# Side-chain swaps in a minibinder for a HEAT repeat protein

The target is a HEAT repeat domain-containing protein from Cyanophyceae, possibly a single domain of it.

Target sequence: MYAISFLSNYQGNQEVISTLTEVAANIAEAPFVRAQALEGIGNKLSHELPENLYQPAVSVVIQGLDDTEAEVRFWSCFAAGALEIKETLPKLQLLAQTDKT

Starting binder: PTKEEQLQALIDSLKAIWAQSDGDEPLLRRGVRAIRDDRGITRPVTDADLAEYRREAAEAQERVLEVLVRRHNAQ

Modelled complex:
Amino acid sequence: MYAISFLSNYQGNQEVISTLTEVAANIAEAPFVRAQALEGIGNKLSHELPENLYQPAVSVVIQGLDDTEAEVRFWSCFAAGALEIKETLPKLQLLAQTDKT
Amino acid sequence: PTKEEQLQALIDSLKAIWAQSDGDEPLLRRGVRAIRDDRGITRPVTDADLAEYRREAAEAQERVLEVLVRRHNAQ
């Protein structure tokens, strides 16, 4: 019973993360929409996901750190910190110095 | 579970993620107690600023949910 419940949640996480990644990567979506997707990634992404879902999600988080919109930068920083993406640490320190909104 | 039950569970999961933030208003979580206007002049955050932020965030979340629904139904 427990293993079946765990597997169902795992499949749901994949579908949710795939959707959030698609939205965050789509520049045709409004900045607030992309930012909400990044917030979701920061709260939901797990190393237990397949690399073909994990790596694209990490990539959109990193790309969001350079976004022109403050809202997108804010939630990208949240996601990077929550996921402990060490390669983003220098960028996060720079944003903290220049982007205090 | 049916396809529709699976979709509702995904929707509920995503809404629960965003609800984590509702108790701490996104602007307050950012530490924003003042807003810089178009002229660079700083002023305190008002209830109207918070309501506008909530409205925009809710619209954005509905758009994300629309994408989730479309992707799920295409399976």

Every structure and binding effect described here is computed, and none is measured.

## Contacts across the binder's helices

Problem: In step 1, is any binding penalty predicted from L10F/Y53F/H72F?

Solution: Yes, a penalty. In the starting binder, L10 on helix 1 rests against target G12, E15 and V16. On helix 3, Y53 lies against target F32 and hydrogen-bonds to target E71, while H72 hydrogen-bonds to target E15. Phenylalanine enlarges the first side chain and can make neither bond. The variant has no reliable pose to show which change matters, and the starting design remains the incumbent, the best so far.

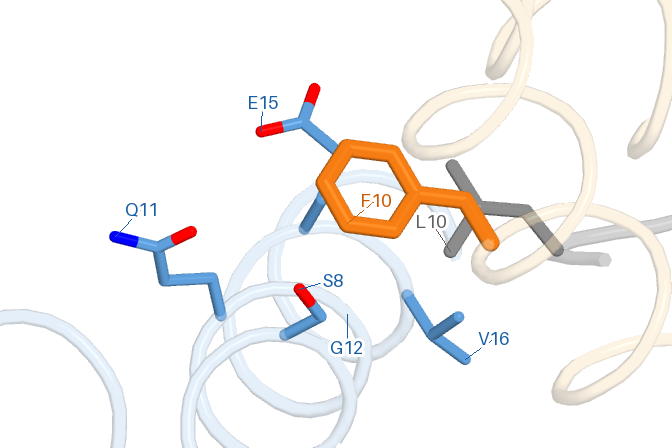
L10F near target G12, E15 and V16, with the old side chain gray, the new one orange and target residues blue, as in all close-ups. Here and below, any dashes link polar atoms that lie close in one sampled model; the text goes by what most predictions agree on, which may be fewer bonds.

Problem: In step 2, what happens to binding when the binder carries L14P/P26I?

Solution: Binding is predicted to deteriorate sharply. Binder L14 sits against target L20, whereas P26 on helix 2 only grazes target W75. No dependable pose emerges. Proline lacks the backbone NH that a helix needs, so disruption of helix 1 is a plausible cause, though P26I may contribute.

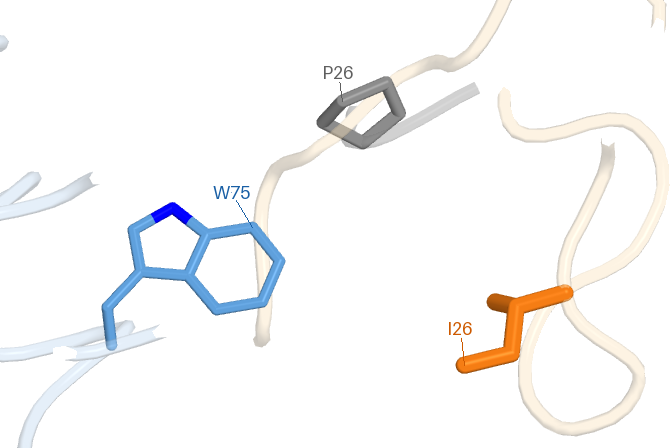
P26I beside target W75, with the variant laid onto the earlier pose.

Problem: In step 3, is the R29Q/R30L variant predicted to be the better binder?

Solution: No, it is predicted comparable, and the incumbent stays. On helix 2, Q29 drops the faint contacts of R29 with target W75 and F78. L30 gives up a salt bridge to target E71 but keeps touching F74 and adds W75. Binder Y53 also loses its hold on target E71. Nonpolar contact with the aromatic rings may offset the lost polar bonds.

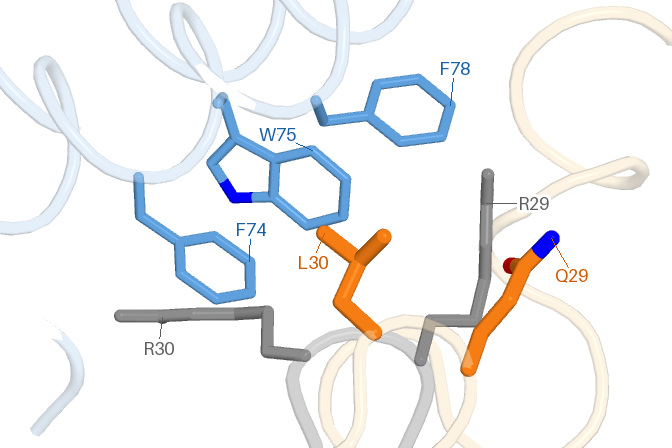
R30L and R29Q near target F74, W75 and F78, with the old binder laid onto the new pose.

Problem: In step 4, which better describes I17F/Y53F/V64G: a stronger binder than the incumbent, or a weaker one?

Solution: A much weaker one, by prediction, with no trustworthy pose. Binder I17 fits against target N43 and K44, where a ring might be too bulky. V64 lightly brushes target T19, L20, V23 and V33, and glycine could leave a cavity there and loosen helix 3. Y53F again removes the hydroxyl that bonds to target E71. The three effects cannot be separated.

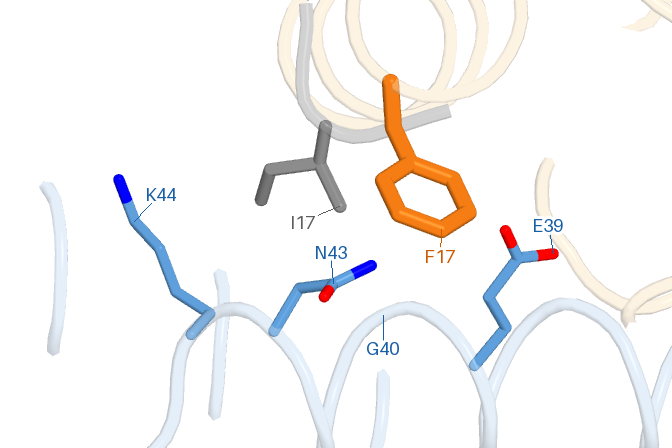
I17F near target E39, G40, N43 and K44, with the variant laid onto the earlier pose.

## Around the target's T19, Q36 and E39

Problem: In step 5, does A60V/V64M/L68H make the binder less sticky toward the target?

Solution: Yes, it is predicted to be far less sticky. All three swaps lie along helix 3, where A60 nestles against target F32, V33 and Q36, V64 faces a largely nonpolar patch, and L68 meets target T19. The variant cannot be placed with confidence. Larger side chains at 60 and 64 may push the helix away, and histidine is a more polar partner for the threonine's methyl group.

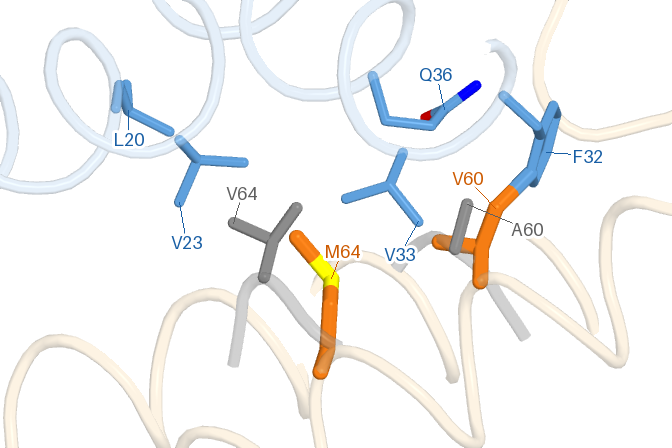
A60V and V64M near target L20, V23, F32, V33 and Q36.

Problem: In step 6, does S21T/A57I carry a predicted binding penalty?

Solution: None; it brings a bonus, and this variant becomes the incumbent. At the end of helix 1, T21 keeps the serine's hydrogen bond to target E39 and adds contact with F78, presumably through its methyl group. On helix 3, I57 settles against target F32 and Q36, which alanine only skimmed. Binder Q20 gains contact with target N43, while binder S13 loses its bond to target K44. Fuller packing probably explains the gain, though neither swap is tested alone.

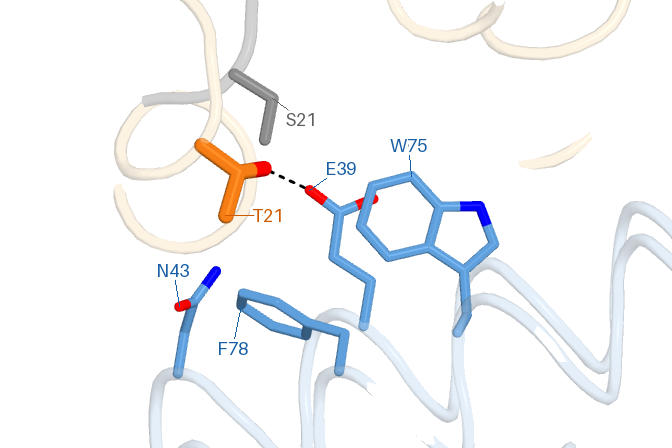
S21T near target E39, N43, W75 and F78.

Problem: In step 7, how does binding respond to Q6M/V64E?

Solution: It is expected to deteriorate greatly, and no credible pose is found. Binder Q6 has no lasting target contact, but V64 faces target T19, L20, V23, V33 and A37. Burying a carboxylate among these mostly nonpolar residues costs hydration and offers no countercharge, which makes V64E the likelier cause.

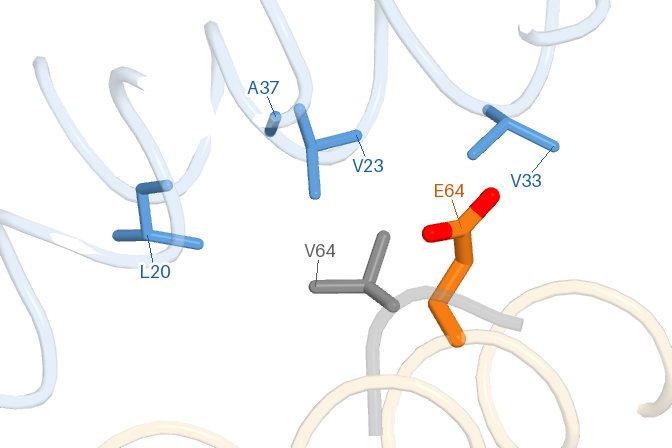
V64E near target L20, V23, V33 and A37, with the variant laid onto the earlier pose.

Problem: In step 8, is L10H/T21L/L68T predicted to give the better binder?

Solution: No, it is predicted far worse, with an uncertain pose. Binder L10, against target G12, E15 and V16, and L68, against target T19, both become more polar. T21L removes the hydroxyl that bonds to target E39. Each swap may mismatch its surroundings, and their shares of the loss are unknown.

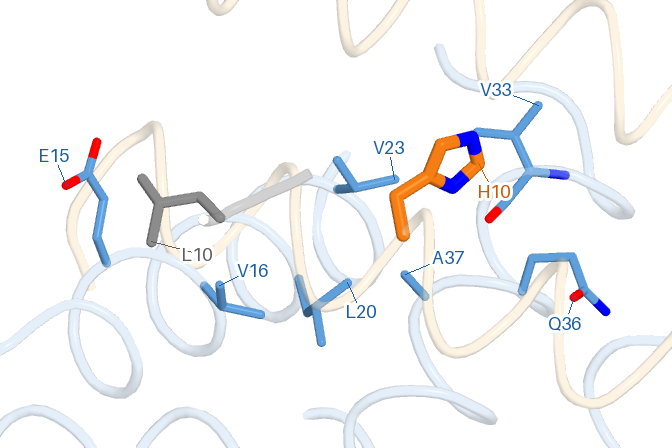
L10H with target E15, V16, L20 and V23, the variant laid onto the earlier pose.

## The target's F32 and E15 regions

Problem: In step 9, is R29M/I57F/Q75M a stronger binder than the incumbent, or a weaker one?

Solution: A weaker one, as modelled. Binder F57 touches target F32 and Q36 as isoleucine did, and M29 makes no stable contact. At the binder's tip, M75 still touches target E15 but cannot keep the glutamine's hydrogen bond. Binder Y53 loses its bond to target E71, and W18 and Q20 lose packing. These losses seem to outweigh a restored bond from binder S13 to target K44 and new contacts of binder L27 with target F74 and W75.

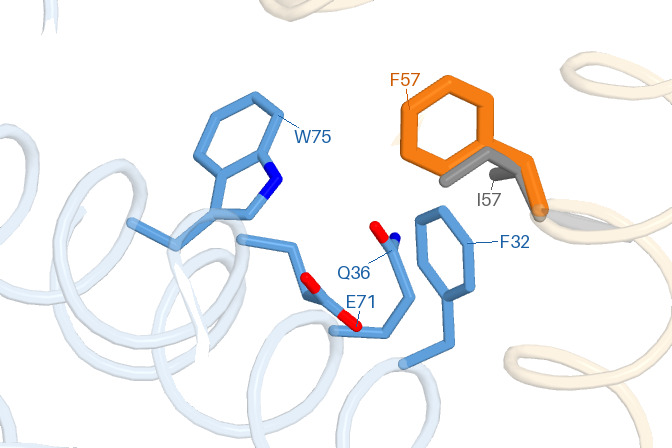
I57F near target F32, Q36, E71 and W75.

Problem: In step 10, does the binder become less sticky with Y53D/L68R?

Solution: Yes, much less sticky by prediction, and its placement is unresolved. Aspartate removes the binder's ring from target F32 and could put a negative charge near target E71. Arginine brings a long, charged side chain to where leucine met target T19. Either could plausibly unsettle helix 3.

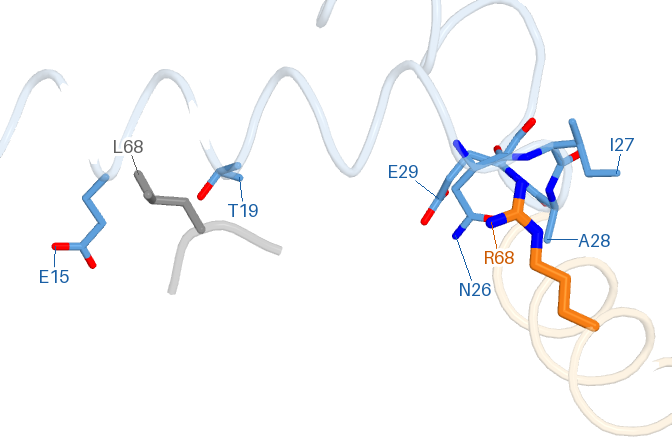
L68R with target E15, T19, N26 and E29, the variant laid onto the earlier pose.

Problem: In step 11, is any binding penalty expected from Y53F/R70A/H72F?

Solution: None; the predicted bonus is large, and this variant becomes the incumbent. Binder F53 stays against target F32 but lets go of E71, F72 loses the histidine's bond to target E15, and position 70 has no regular target contact before or after. Binder I57 slips off target F32, while L27 on helix 2 now meets target F74, W75 and F78.

That aromatic patch may help, but the swapped residues' own contacts do not explain the gain. Y53F and H72F also appear in step 1, so their companions and background evidently matter.

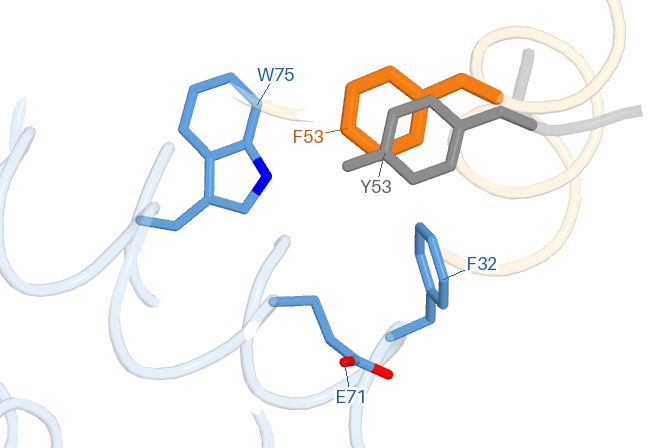
Y53F near target F32, E71 and W75.

## Charged and aromatic contacts

Problem: In step 12, what happens to binding with D38Y/R71Y?

Solution: It is predicted to deteriorate steeply. On helix 2, Y38 touches target A70 and R73 but loses the aspartate's salt bridge to R73. On helix 3, binder R71 forms salt bridges with target E15 and E22 and hydrogen bonds with S18 and T19. Tyrosine keeps only contact with T19 and E22 and a hydrogen bond to E22. Binder R30 also leaves target F74. Lost charge pairing is the likely explanation.

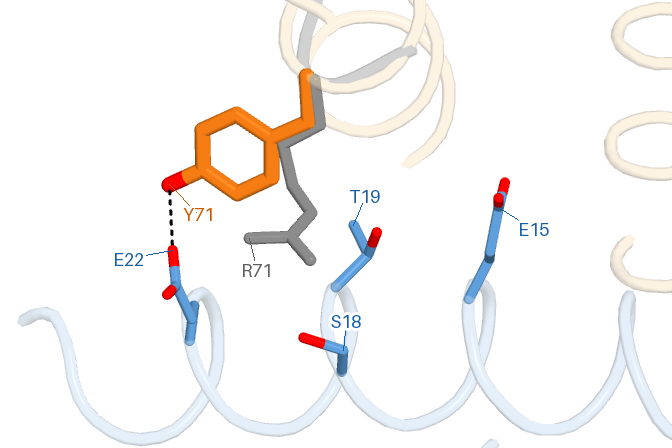
R71Y near target E15, S18, T19 and E22.

Problem: In step 13, is the W18H/E56Y variant predicted to bind better?

Solution: No, it is predicted far worse and lacks a convincing pose. Binder W18 hydrogen-bonds to the backbone of target Q36 and lies against Q36 and E39. Histidine can also donate a bond, but its smaller ring may not reach or fill the site. E56Y adds bulk where the binder meets target F32 and may share the blame.

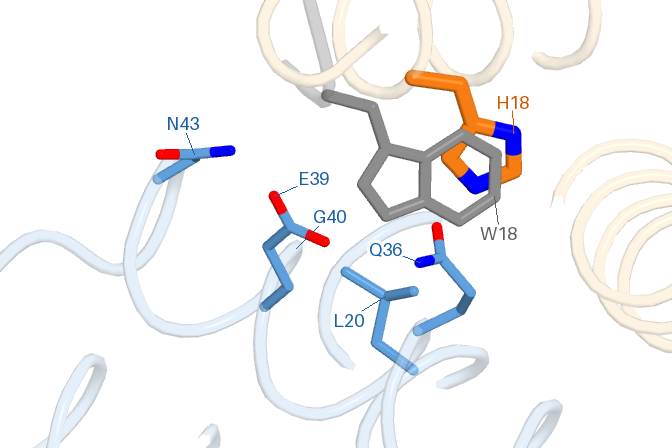
W18H near target L20, Q36, E39, G40 and N43.

Problem: In step 14, would L14F/I57F bind more strongly than the incumbent, or more weakly?

Solution: Far more weakly, by prediction. Binder L14 sits firmly against target L20, whereas F14 only skims V16 and L20. F57 keeps target Q36 and adds F32. Binder W18 and V64 gain contacts too, while Q20 loses target N43. The rings may fit less well than branched side chains, but the contacts do not account for so large a drop.

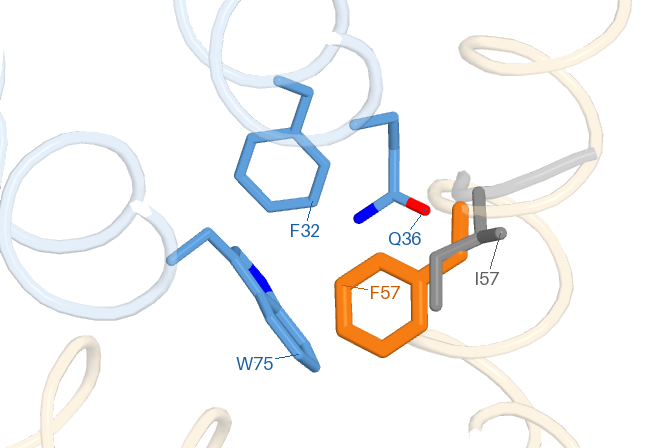
I57F near target F32, Q36 and W75.

## Where helices 1 and 3 meet the target

Problem: In step 15, does D22S/E56M/A60S leave the binder less sticky?

Solution: Yes, it is computed to be far less sticky. In the loop after helix 1, S22 removes a negative charge close to target E39, which might seem helpful. Binder M56 still touches target F32, and S60 still touches F32, V33 and Q36. The contacts offer no clear explanation, although burying the serine's hydroxyl could be costly.

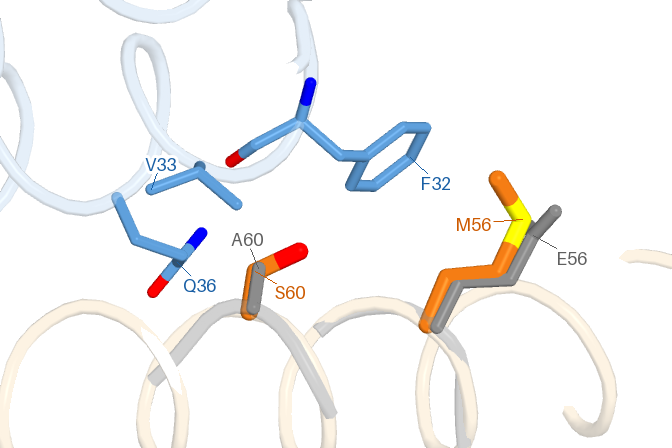
A60S and E56M near target F32, V33 and Q36.

Problem: In step 16, is there a predicted binding penalty from A60G/V67I?

Solution: None, and no bonus either, so the incumbent stays. Binder G60 only grazes target F32, V33 and Q36, and I67 keeps target V23 but loses T19. Binder R30 and F53 lose target F74 and F32 respectively, and binder E56 approaches the like charge of target E71. The contacts do not explain the level result, but position 60 apparently tolerates shrinking in this pairing.

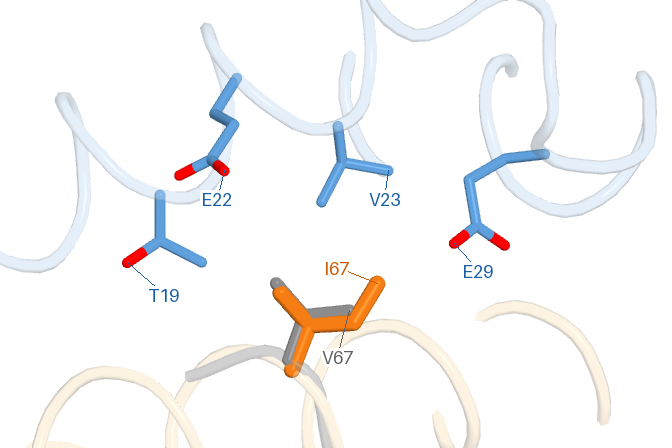
V67I near target T19, E22, V23 and E29.

Problem: In step 17, what becomes of binding with T21S/F53Y/I57A?

Solution: It is predicted to fall sharply. These swaps restore three starting residues. Binder S21 keeps the hydrogen bonds to target E39 and N43 but loses F78, and A57 only brushes target F32 and Q36. Y53 bonds to target E71 and W75, while binder W18 and Q20 lose packing. The added hydrogen bonds seem not to repay the lost packing, and R70A/H72F without these three positions does not sustain the gain.

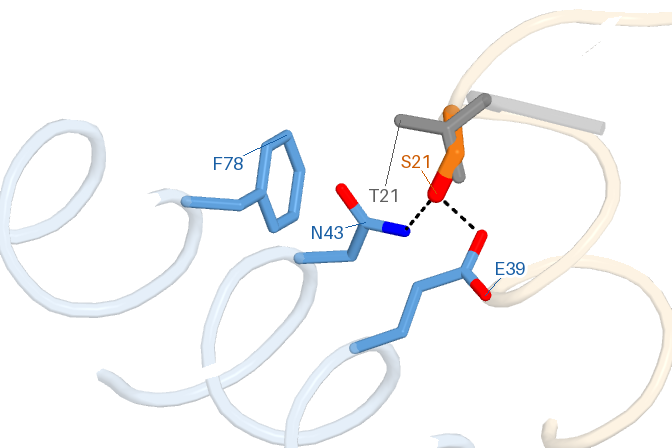
T21S near target E39, N43 and F78.

Problem: In step 18, is E56D/R63W predicted to make the better binder?

Solution: No, it is predicted far worse, and no reliable pose results. Binder R63 lies against target E29 and V33 and forms a salt bridge with E29, which tryptophan cannot supply. Aspartate shortens the side chain that reaches target F32 and suits a helix less well. Both swaps could contribute.

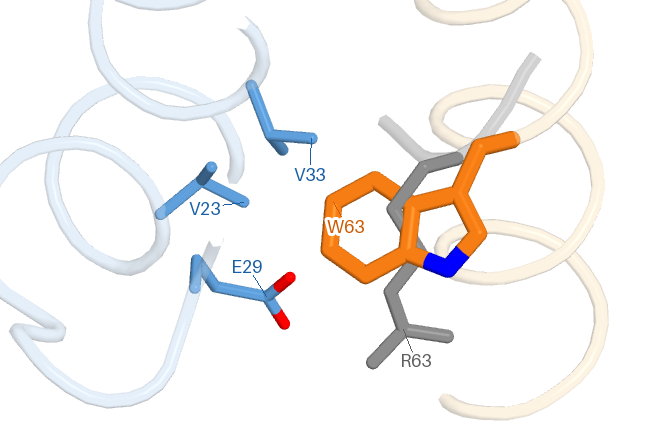
R63W near target V23, E29 and V33, with the variant laid onto the earlier pose.

## What the target wants from a binder

The best design comes from step 11 and carries S21T/Y53F/A57I/R70A/H72F. Its interface is modelled with confidence, and it is predicted to bind far better than the start.

Final binder: PTKEEQLQALIDSLKAIWAQTDGDEPLLRRGVRAIRDDRGITRPVTDADLAEFRREIAEAQERVLEVLVARFNAQ

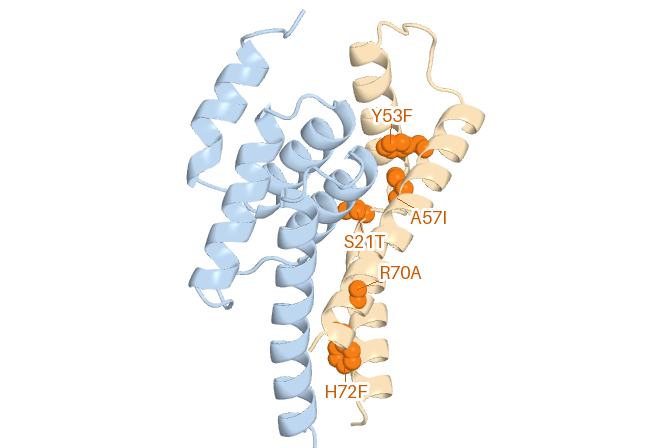
The final complex, with the target pale blue, the binder pale orange and side chains that differ from the start as orange spheres.

Because every step combines swaps, preferences at single positions are inferences. On helix 1, the predictions favor aliphatic L10, L14 and I17, the large ring of W18 at target Q36, and T21, which offers a hydroxyl to target E39 and N43 and a nonpolar contact to F78. On helix 2, binder L27 covers target F74, W75 and F78, and D38 pairs with target R73.

On helix 3, they favor F53 against target F32, I57 against Q36, a very small residue at 60, and aliphatic side chains at 64, 67 and 68. Binder Q61 hydrogen-bonds to target Q36, while R63 and R71 supply positive charge for target E29, E15 and E22.

The predictions argue against proline within helix 1, rings at binder positions 10, 14, 17 and 57, added bulk or polarity at 60, replacing V64 or L68, and trading the salt bridges at 38, 63 and 71 for aromatic side chains.